Mutating a minibinder against a Nevskiaceae DUF4286 family protein

The binder covers a surface built from the end of a helix, the long loop that follows it, and a few residues from earlier in the chain. This surface belongs to a DUF4286 family protein from Nevskiaceae, and the sequence used may be just one domain of it. All structures and binding outcomes here are computational predictions, not experimental measurements.

Target sequence: MVRSLFLVLSDSTSPETDGEFNRWYSEQHLQDVSKVPGVISATRYRIEKGVTVLPGVNADRHAYVAIYEIEAKTTEELETFAAALRKGIDSGAVDISPTLDFQGVTGSLCVPITPRVTKEG

Starting binder, 69 residues: NRIEEGFTEEEREIVRAARFYLSNFIAAGGGYDEEEFIEKIVERLAKHMNLSVEELRRIVEKFFALLRQ

Backbone model:
């Protein structure tokens, strides 16, 4: 079963806040968001900037990625997930840190458009 | 953006967080008591900032006052 994603690209506000940003995100925020109705799993990544994948193909400008698998595919289901997330933030169940660069953060709701493609022998 | 010009660099992080909370609440379709909302935001920011509740309230109250202009 291929799931939809909530894909978040983010940065800390400065080099000085990066340590606390990562502590908060990894130890608090990821858990808070994972408890929002519809979230199946949550994983954080640091975007590796020091390895060239292909000539002329640049990494995304953000430093970090959070990837949430979610149970939502239709527009209505995605809207329901988004509303649950907003409610979690408003109620305080999903904690927010001022170390997050709110001006640069992006969040995307991604639906699968292929089956899972695997290596076949 | 022009509202941020009335704040120091340190204060702007607090203002941006407050703006995020306000934008999230508006998207949820809420009407609310501004004073109650400010206290909620200040309480949450106090968990993350090395500033007193009074200083945080002053900054957040100033932000809301400027929005009304």
């Amino acid at each position: 079963m291929v799931r939809s994603l909530f894909l978040v690209l983010s940065d800390s506000t400065s080099p000085e806040t990066d340590g606390e940003f990562n502590r908060w995100y990894s130890e608090q925020h990821l858990q808070d968001v994972s408890k929002v109705p519809g979230v199946i799993s949550a994983t954080r990544y640091r975007i590796e900037k020091g390895v060239t994948v292909l000539p002329g193909v640049n990494a995304d400008r953000h430093a970090y990625v959070a990837i949430y698998e979610i149970e939502a595919k239709t527009t209505e289901e995605l809207e329901t997930f988004a509303a649950a997330l907003r409610k979690g933030i408003d109620s305080g169940a999903v904690d927010i840190s001022p170390t997050l660069d709110f001006q640069g953060v992006t969040g995307s709701l991604c639906v699968p458009i292929t089956p899972r493609v695997t290596k076949e022998g | 953006n022009r509202i941020e010009e009335g704040f120091t660099e340190e204060e702007r992080e607090i203002v941006r967080a407050a703006r995020f909370y306000l934008s999230n609440f508006i998207a949820a379709g809420g009407g609310y008591d501004e004073e109650e909302f400010i206290e909620k935001i200040v309480e949450r920011l106090a968990k993350h900032m090395n500033l007193s509740v009074e200083e945080l309230r002053r900054i957040v109250e100033k932000f809301f006052a400027l929005l009304r202009q």

On the target, the helix presents Arg86, Ile89 and Asp90, and the loop presents Asp95, Ile96, Pro98, Phe102 and Gln103, with Thr13 nearby. The binder meets them mainly with its second and third helices. Mutations are always in the binder, and each variant is compared with the template, the best design so far.

What happens when the starting design receives E13K, N24R and F25L?

Result: The calculation disfavors the variant. In the template's second helix, Glu13 hydrogen-bonds to target Thr13, Asn24 to the backbone of target Arg86, and Phe25 rests against target Asp90. The variant has no reliable placement, so its contacts cannot be read, and no single mutation can be blamed.

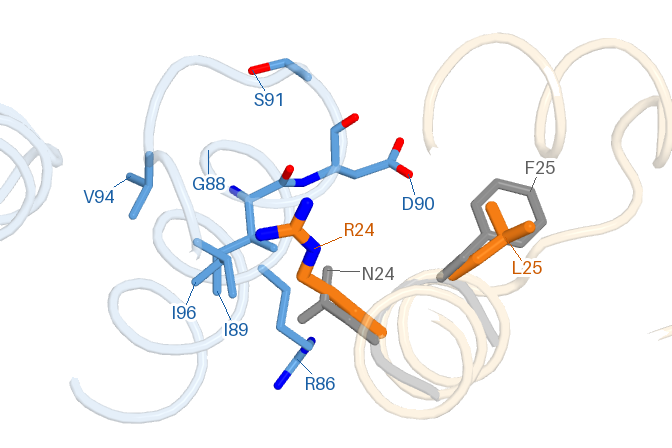
N24R and F25L overlaid on the earlier pose near target Arg86, Ile89 and Asp90, with old side chains gray, new ones orange and target residues blue. The close-ups each come from a single predicted structure, whose polar contacts are dashed; the discussion ignores those that don't recur across predictions.

How do R16Q, F20L and H48L fare together?

Result: They are predicted to destabilize the complex greatly. The template's Arg16 hydrogen-bonds to target Gln103, Phe20 lies against target Ile89, Ile96 and Phe102, and His48 bonds to target Asp95 and the Ile96 backbone. Changing so much at once may be what leaves the binding arrangement uncertain.

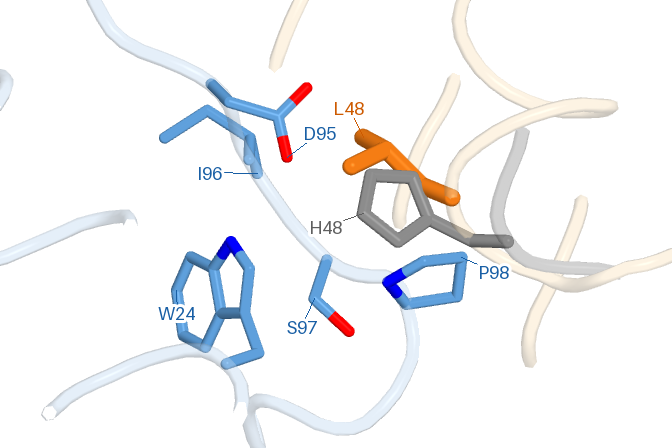
H48L overlaid on the earlier pose, beside target Asp95, Ile96, Ser97 and Pro98.

What does K40Y do in the third helix?

Result: The modelled interaction gets much weaker. Binder Lys40 forms a salt bridge with target Asp90, which a neutral tyrosine cannot reproduce. No dependable pose emerges, but the flexible, positively charged side chain seems important here.

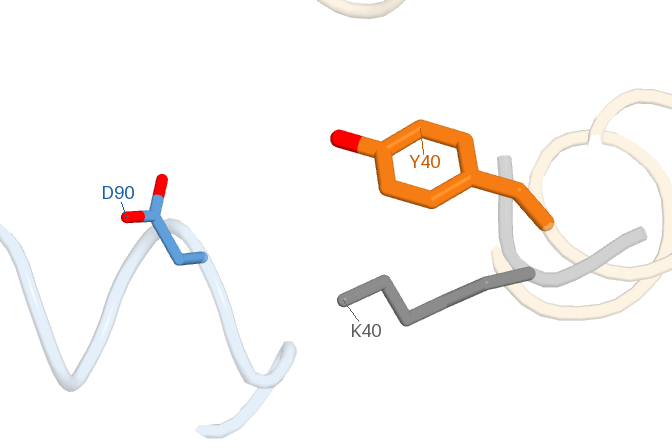
K40Y beside target Asp90.

What is the effect of E13M alone?

Result: It is expected to enhance affinity considerably. Binder Glu13 hydrogen-bonds to target Thr13, whereas methionine packs against target Thr17, Pro98 and Thr99. A proline ring and threonine methyl groups offer nonpolar surface, which probably suits methionine better than a carboxylate. This variant becomes the template.

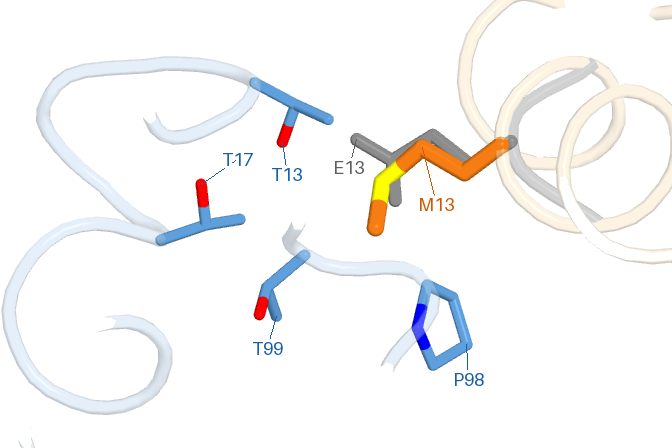
E13M among target Thr13, Thr17, Pro98 and Thr99.

What follows from combining A27Q and R44M?

Result: The pair is expected to hurt. Binder position 27 only grazes target Arg86 with either side chain. Arg44, however, hydrogen-bonds to the backbone of target Ile89, Asp90 and Ser91, where the helix ends, and methionine merely brushes this region. Lys40 also trades its Asp90 salt bridge for a backbone bond. Losing arginine is the likelier cause, though it is not tested alone.

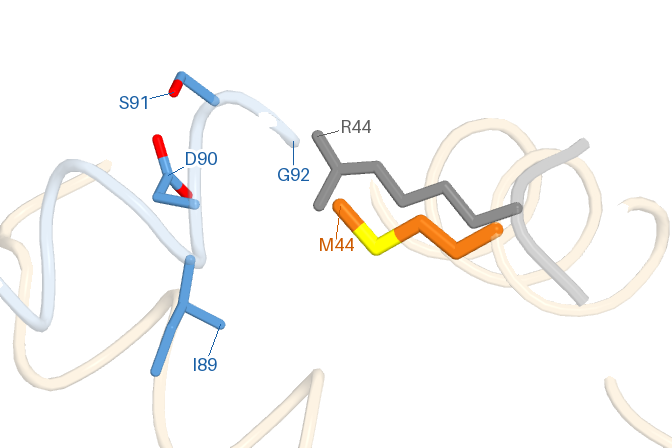
R44M near target Ile89, Asp90, Ser91 and Gly92.

How does the template respond to Y21L with M49V?

Result: Predicted affinity is essentially unchanged, and the template stays. Binder Tyr21 contacts target Ile89 and Ile96, while leucine keeps only Ile96. In the loop after the third helix, valine nearly loses the contact Met49 has with target Pro98. Binder Ile14 now meets that proline, perhaps compensating.

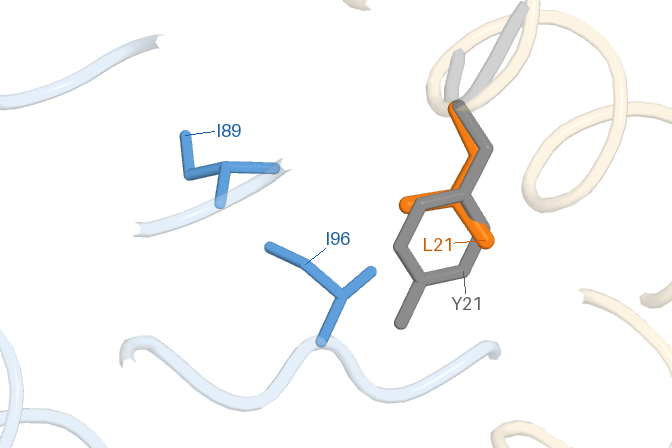
Y21L beside target Ile89 and Ile96.

What about N24D, which leaves the side chain's shape almost intact?

Result: The calculation strongly disfavors it. Aspartate still sits against target Arg86 and Ile89, but lacks the amide through which binder Asn24 can donate a hydrogen bond to the Arg86 backbone. It also puts a negative charge close to target Asp90. The lost bond and the repulsion probably both contribute.

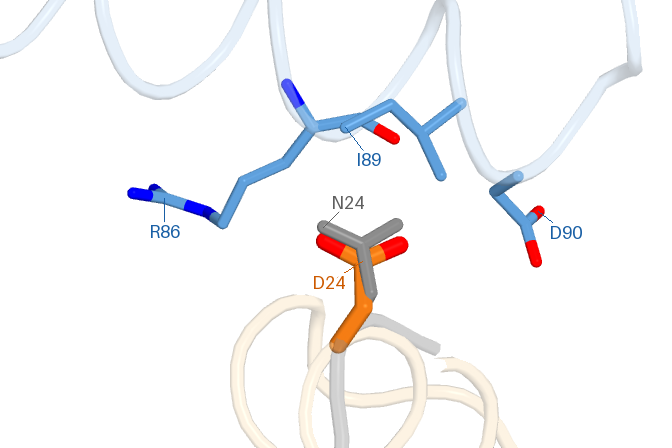
N24D near target Arg86, Ile89 and Asp90.

What does M49V do by itself?

Result: The modelled interaction is about as strong as before, so the template is kept. The shorter valine again scarcely reaches target Pro98, while binder Ile14 packs there and Lys47 gains a salt bridge with target Asp95. Methionine appears dispensable at this position.

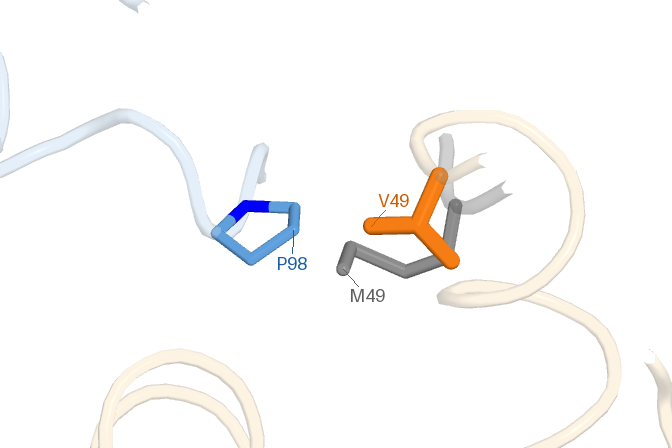
M49V beside target Pro98.

What if M13P accompanies Y21L and M49V?

Result: This combination is predicted to stabilize the complex. Proline lies against target Thr13, giving up methionine's contacts with Thr17, Pro98 and Thr99. Leu21 and Val49 behave as before, and binder Ala28 now meets target Asp90. Since Y21L and M49V together are neutral, the gain points to proline in this background, although the contacts do not clearly explain it. All three mutations enter the template.

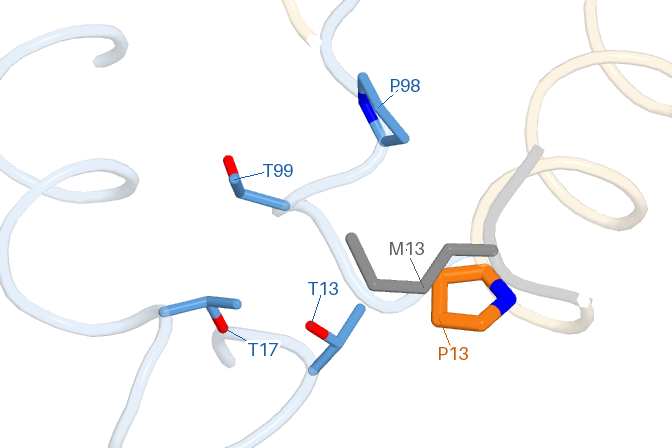
M13P with target Thr13, Thr17, Pro98 and Thr99.

How does R44F compare with the template?

Result: It is expected to reduce affinity. In this template, binder Arg44 hydrogen-bonds to the backbone of target Ile89 and Val94. Phenylalanine packs against target Ile89, Gly92, Asp95 and Ile96, but has no donor for backbone carbonyls. Taken with the R44M variant, this suggests that nonpolar contact is a poor substitute for those bonds.

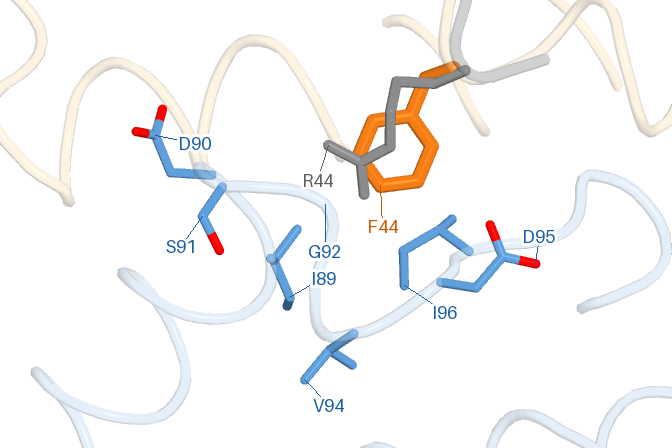
R44F beside the target stretch from Ile89 to Ile96.

What is the outcome of E4Q, R16E and V49N?

Result: The modelled interaction weakens sharply. Binder position 4, in the first helix, stays at the fringe of target Gln103, and Asn49 has no lasting target contact. Glu16 still touches Gln103 but loses arginine's hydrogen bond. Reversing the charge near target Asp101 may also be costly, though the mutations cannot be separated.

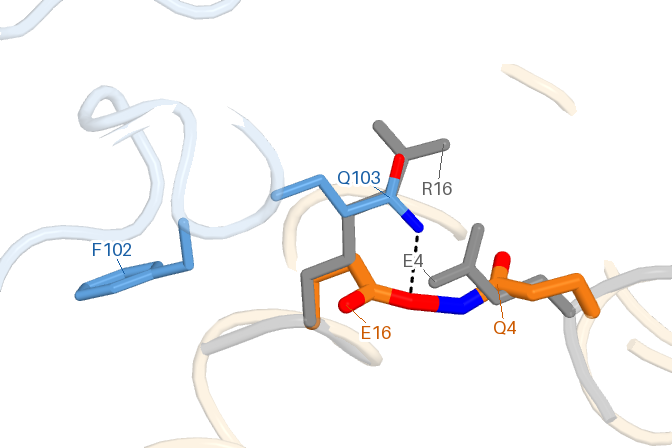
R16E and E4Q near target Phe102 and Gln103.

What does P13S bring?

Result: Serine is disfavored by the calculation. Binder Pro13 packs against target Thr13, whereas the small, polar serine only skims Thr13 and Pro98. Farther off, Ala28 and Lys40 lose their respective packing and salt bridge with target Asp90. The outcome fits a preference for nonpolar side chains at binder position 13.

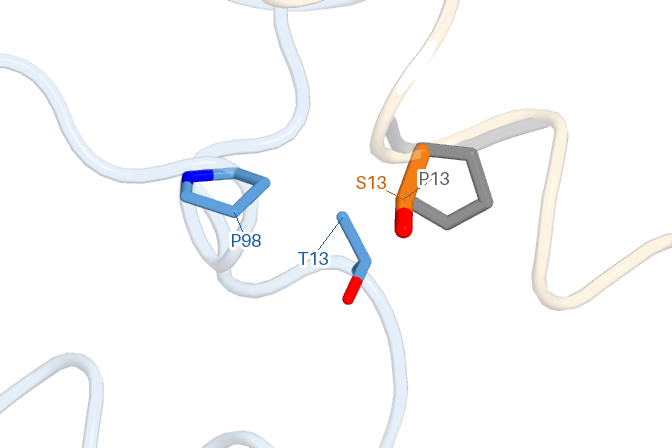
P13S near target Thr13 and Pro98.

How do I14L and N50D perform as a pair?

Result: They are expected to help, and both join the template. Binder Ile14 hardly reaches target Pro98, but leucine, branching farther from the backbone, settles against it. Position 50 makes no persistent target contact either way. Elsewhere, binder Tyr32 and Lys40 gain hydrogen bonds to target Asp90, while Arg44 loses its bond to Val94. Leucine offers the more direct explanation, but a contribution from Asp50 cannot be excluded.

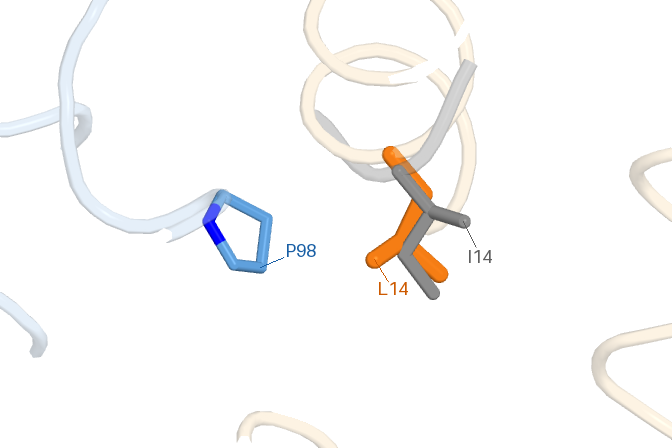
I14L beside target Pro98.

What comes of F25M, A27L and A28L in the second helix?

Result: The set is predicted to destabilize the complex. Both leucines pack against target Arg86, and Leu28 also reaches Lys87, but Met25 largely loses phenylalanine's contact with target Asp90. The hydrogen bonds from binder Tyr32 and Lys40 to Asp90 disappear. Added bulk may disturb this polar arrangement more than the new packing repays.

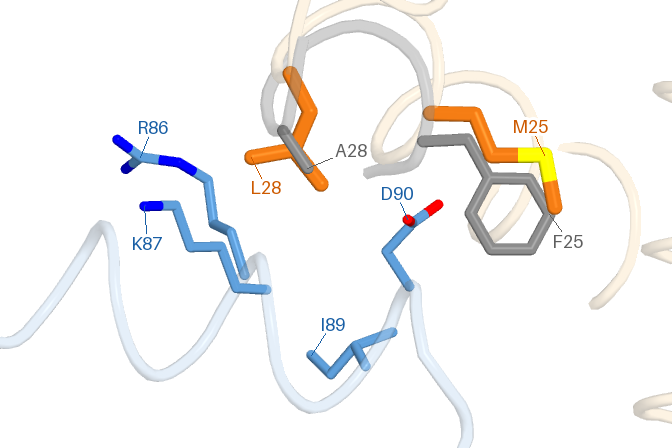
A28L and F25M near target Arg86, Lys87, Ile89 and Asp90.

How does the calculation treat R16V with K40H?

Result: It disfavors them. Valine packs against target Phe102 and Gln103 but cannot make the hydrogen bond of binder Arg16. Histidine, shorter than Lys40 and mostly neutral, loses the bond to the target Asp90 backbone and finds no steady partner. Either loss could account for the outcome.

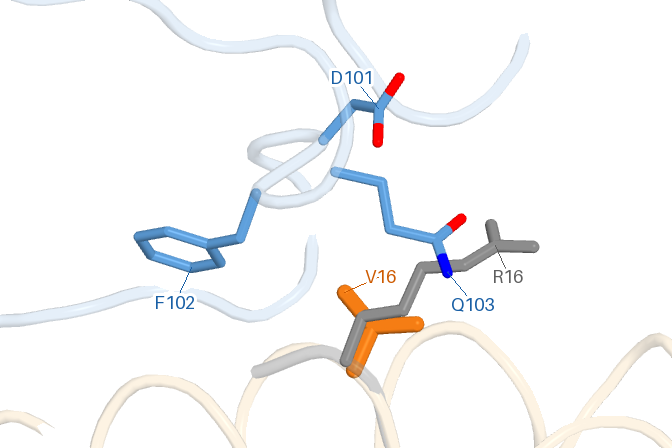
R16V near target Asp101, Phe102 and Gln103.

What happens with H48F, which exchanges one ring for another?

Result: The modelled interaction gets weaker. Phenylalanine packs broadly, against target Trp24 and the loop from Asp95 to Pro98. Yet it cannot keep the hydrogen bonds from binder His48 to Asp95 and the Ile96 backbone. Histidine's ring nitrogens appear to be worth more than the extra nonpolar contact.

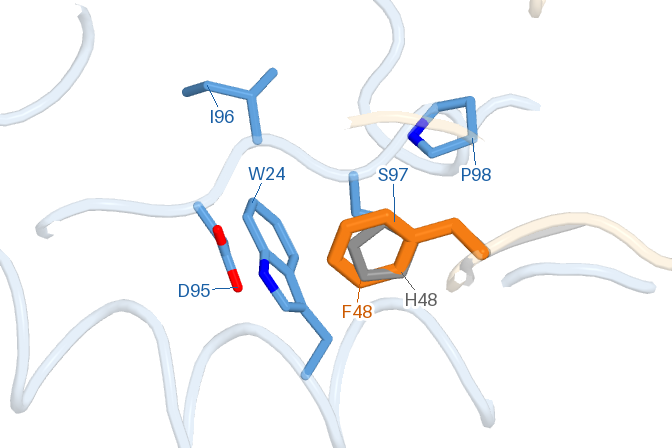
H48F beside target Trp24, Asp95, Ile96, Ser97 and Pro98.

What is the combined effect of L14I, N24L and L45M?

Result: A large drop in affinity is predicted. Binder Ile14 withdraws from target Pro98, while Met45 preserves leucine's contact there. Leu24 lies against target Ile89 and Asp90 without asparagine's bond to the Arg86 backbone, and Tyr32 and Lys40 lose their bonds to Asp90. N24L is a plausible culprit, but L14I also undoes part of an earlier favored pair.

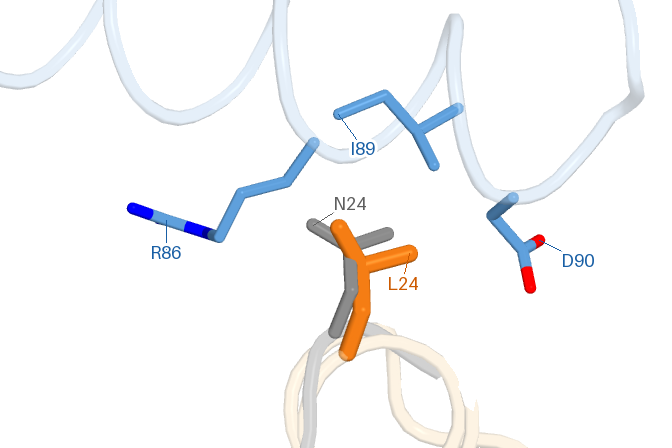
N24L near target Arg86, Ile89 and Asp90.

What does L45T do in the third helix?

Result: It is expected to hurt. Binder Leu45 packs against target Pro98, whereas the shorter, more polar threonine keeps no regular target contact. Leu14 loses its hold on the proline too, suggesting that the leucines cover it jointly.

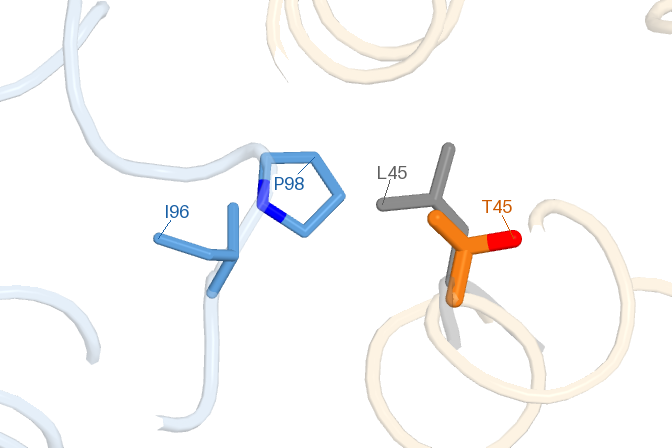
L45T near target Ile96 and Pro98.

How do L14I, N24F and A27L fare?

Result: They are strongly disfavored by the calculation. Binder Phe24 packs against target Arg86 and Ile89, and Leu27 adds contact with Arg86, but asparagine's backbone bond is gone. Ile14 again scarcely meets target Pro98, and Tyr32 and Lys40 lose their Asp90 bonds. As with N24L, hydrophobic bulk seems unable to replace the amide, though the accompanying mutations may share the blame.

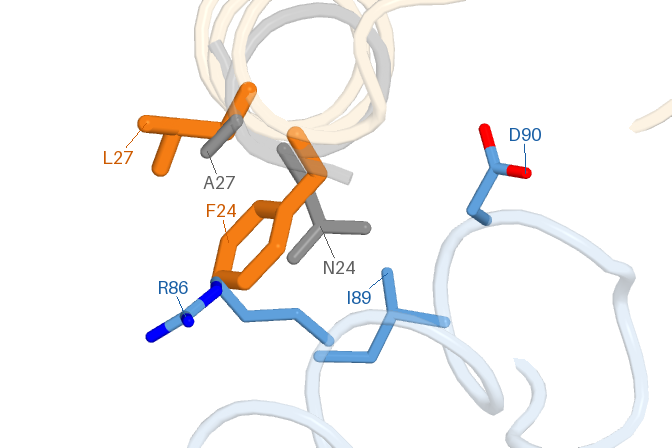
N24F and A27L near target Arg86, Ile89 and Asp90.

The best design overall is the template established by I14L and N50D. It differs from the start by E13P, I14L, Y21L, M49V and N50D, has a confidently modelled interface, and is predicted to bind far more strongly.

Final binder: NRIEEGFTEEERPLVRAARFLLSNFIAAGGGYDEEEFIEKIVERLAKHVDLSVEELRRIVEKFFALLRQ

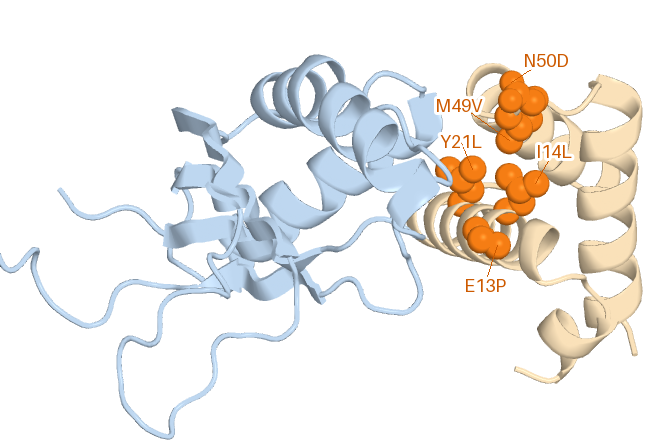
The whole final complex, with the target pale blue, the binder pale orange and side chains that differ from the start as orange spheres.

For this target, the predictions favor nonpolar cover flanked by well-placed hydrogen bonds. Binder Leu14, Ala17 and Leu45 surround target Pro98, while Phe20 and Leu21 cover Ile96, with Phe20 also reaching Ile89 and Phe102. Ala17 is never varied, and Phe20 only in combination, so their importance rests mostly on the modelled contacts. Binder position 13 does best with proline or methionine, and position 49 accepts methionine or valine.

Among the binder's polar residues, the calculation favors Asn24 for the target Arg86 backbone, Lys40 for Asp90, Arg44 for the backbone at the helix end, and His48 for Asp95 and the Ile96 backbone. Arg16 facing target Gln103 also looks worth keeping, though it is never changed alone. The predictions argue against a negative charge at binder position 24, small polar residues at 13 or 45 and, more tentatively, extra bulk at 27 and 28. Above all, they discourage trading these hydrogen-bonding side chains for hydrophobic ones, even when the replacement touches more of the target.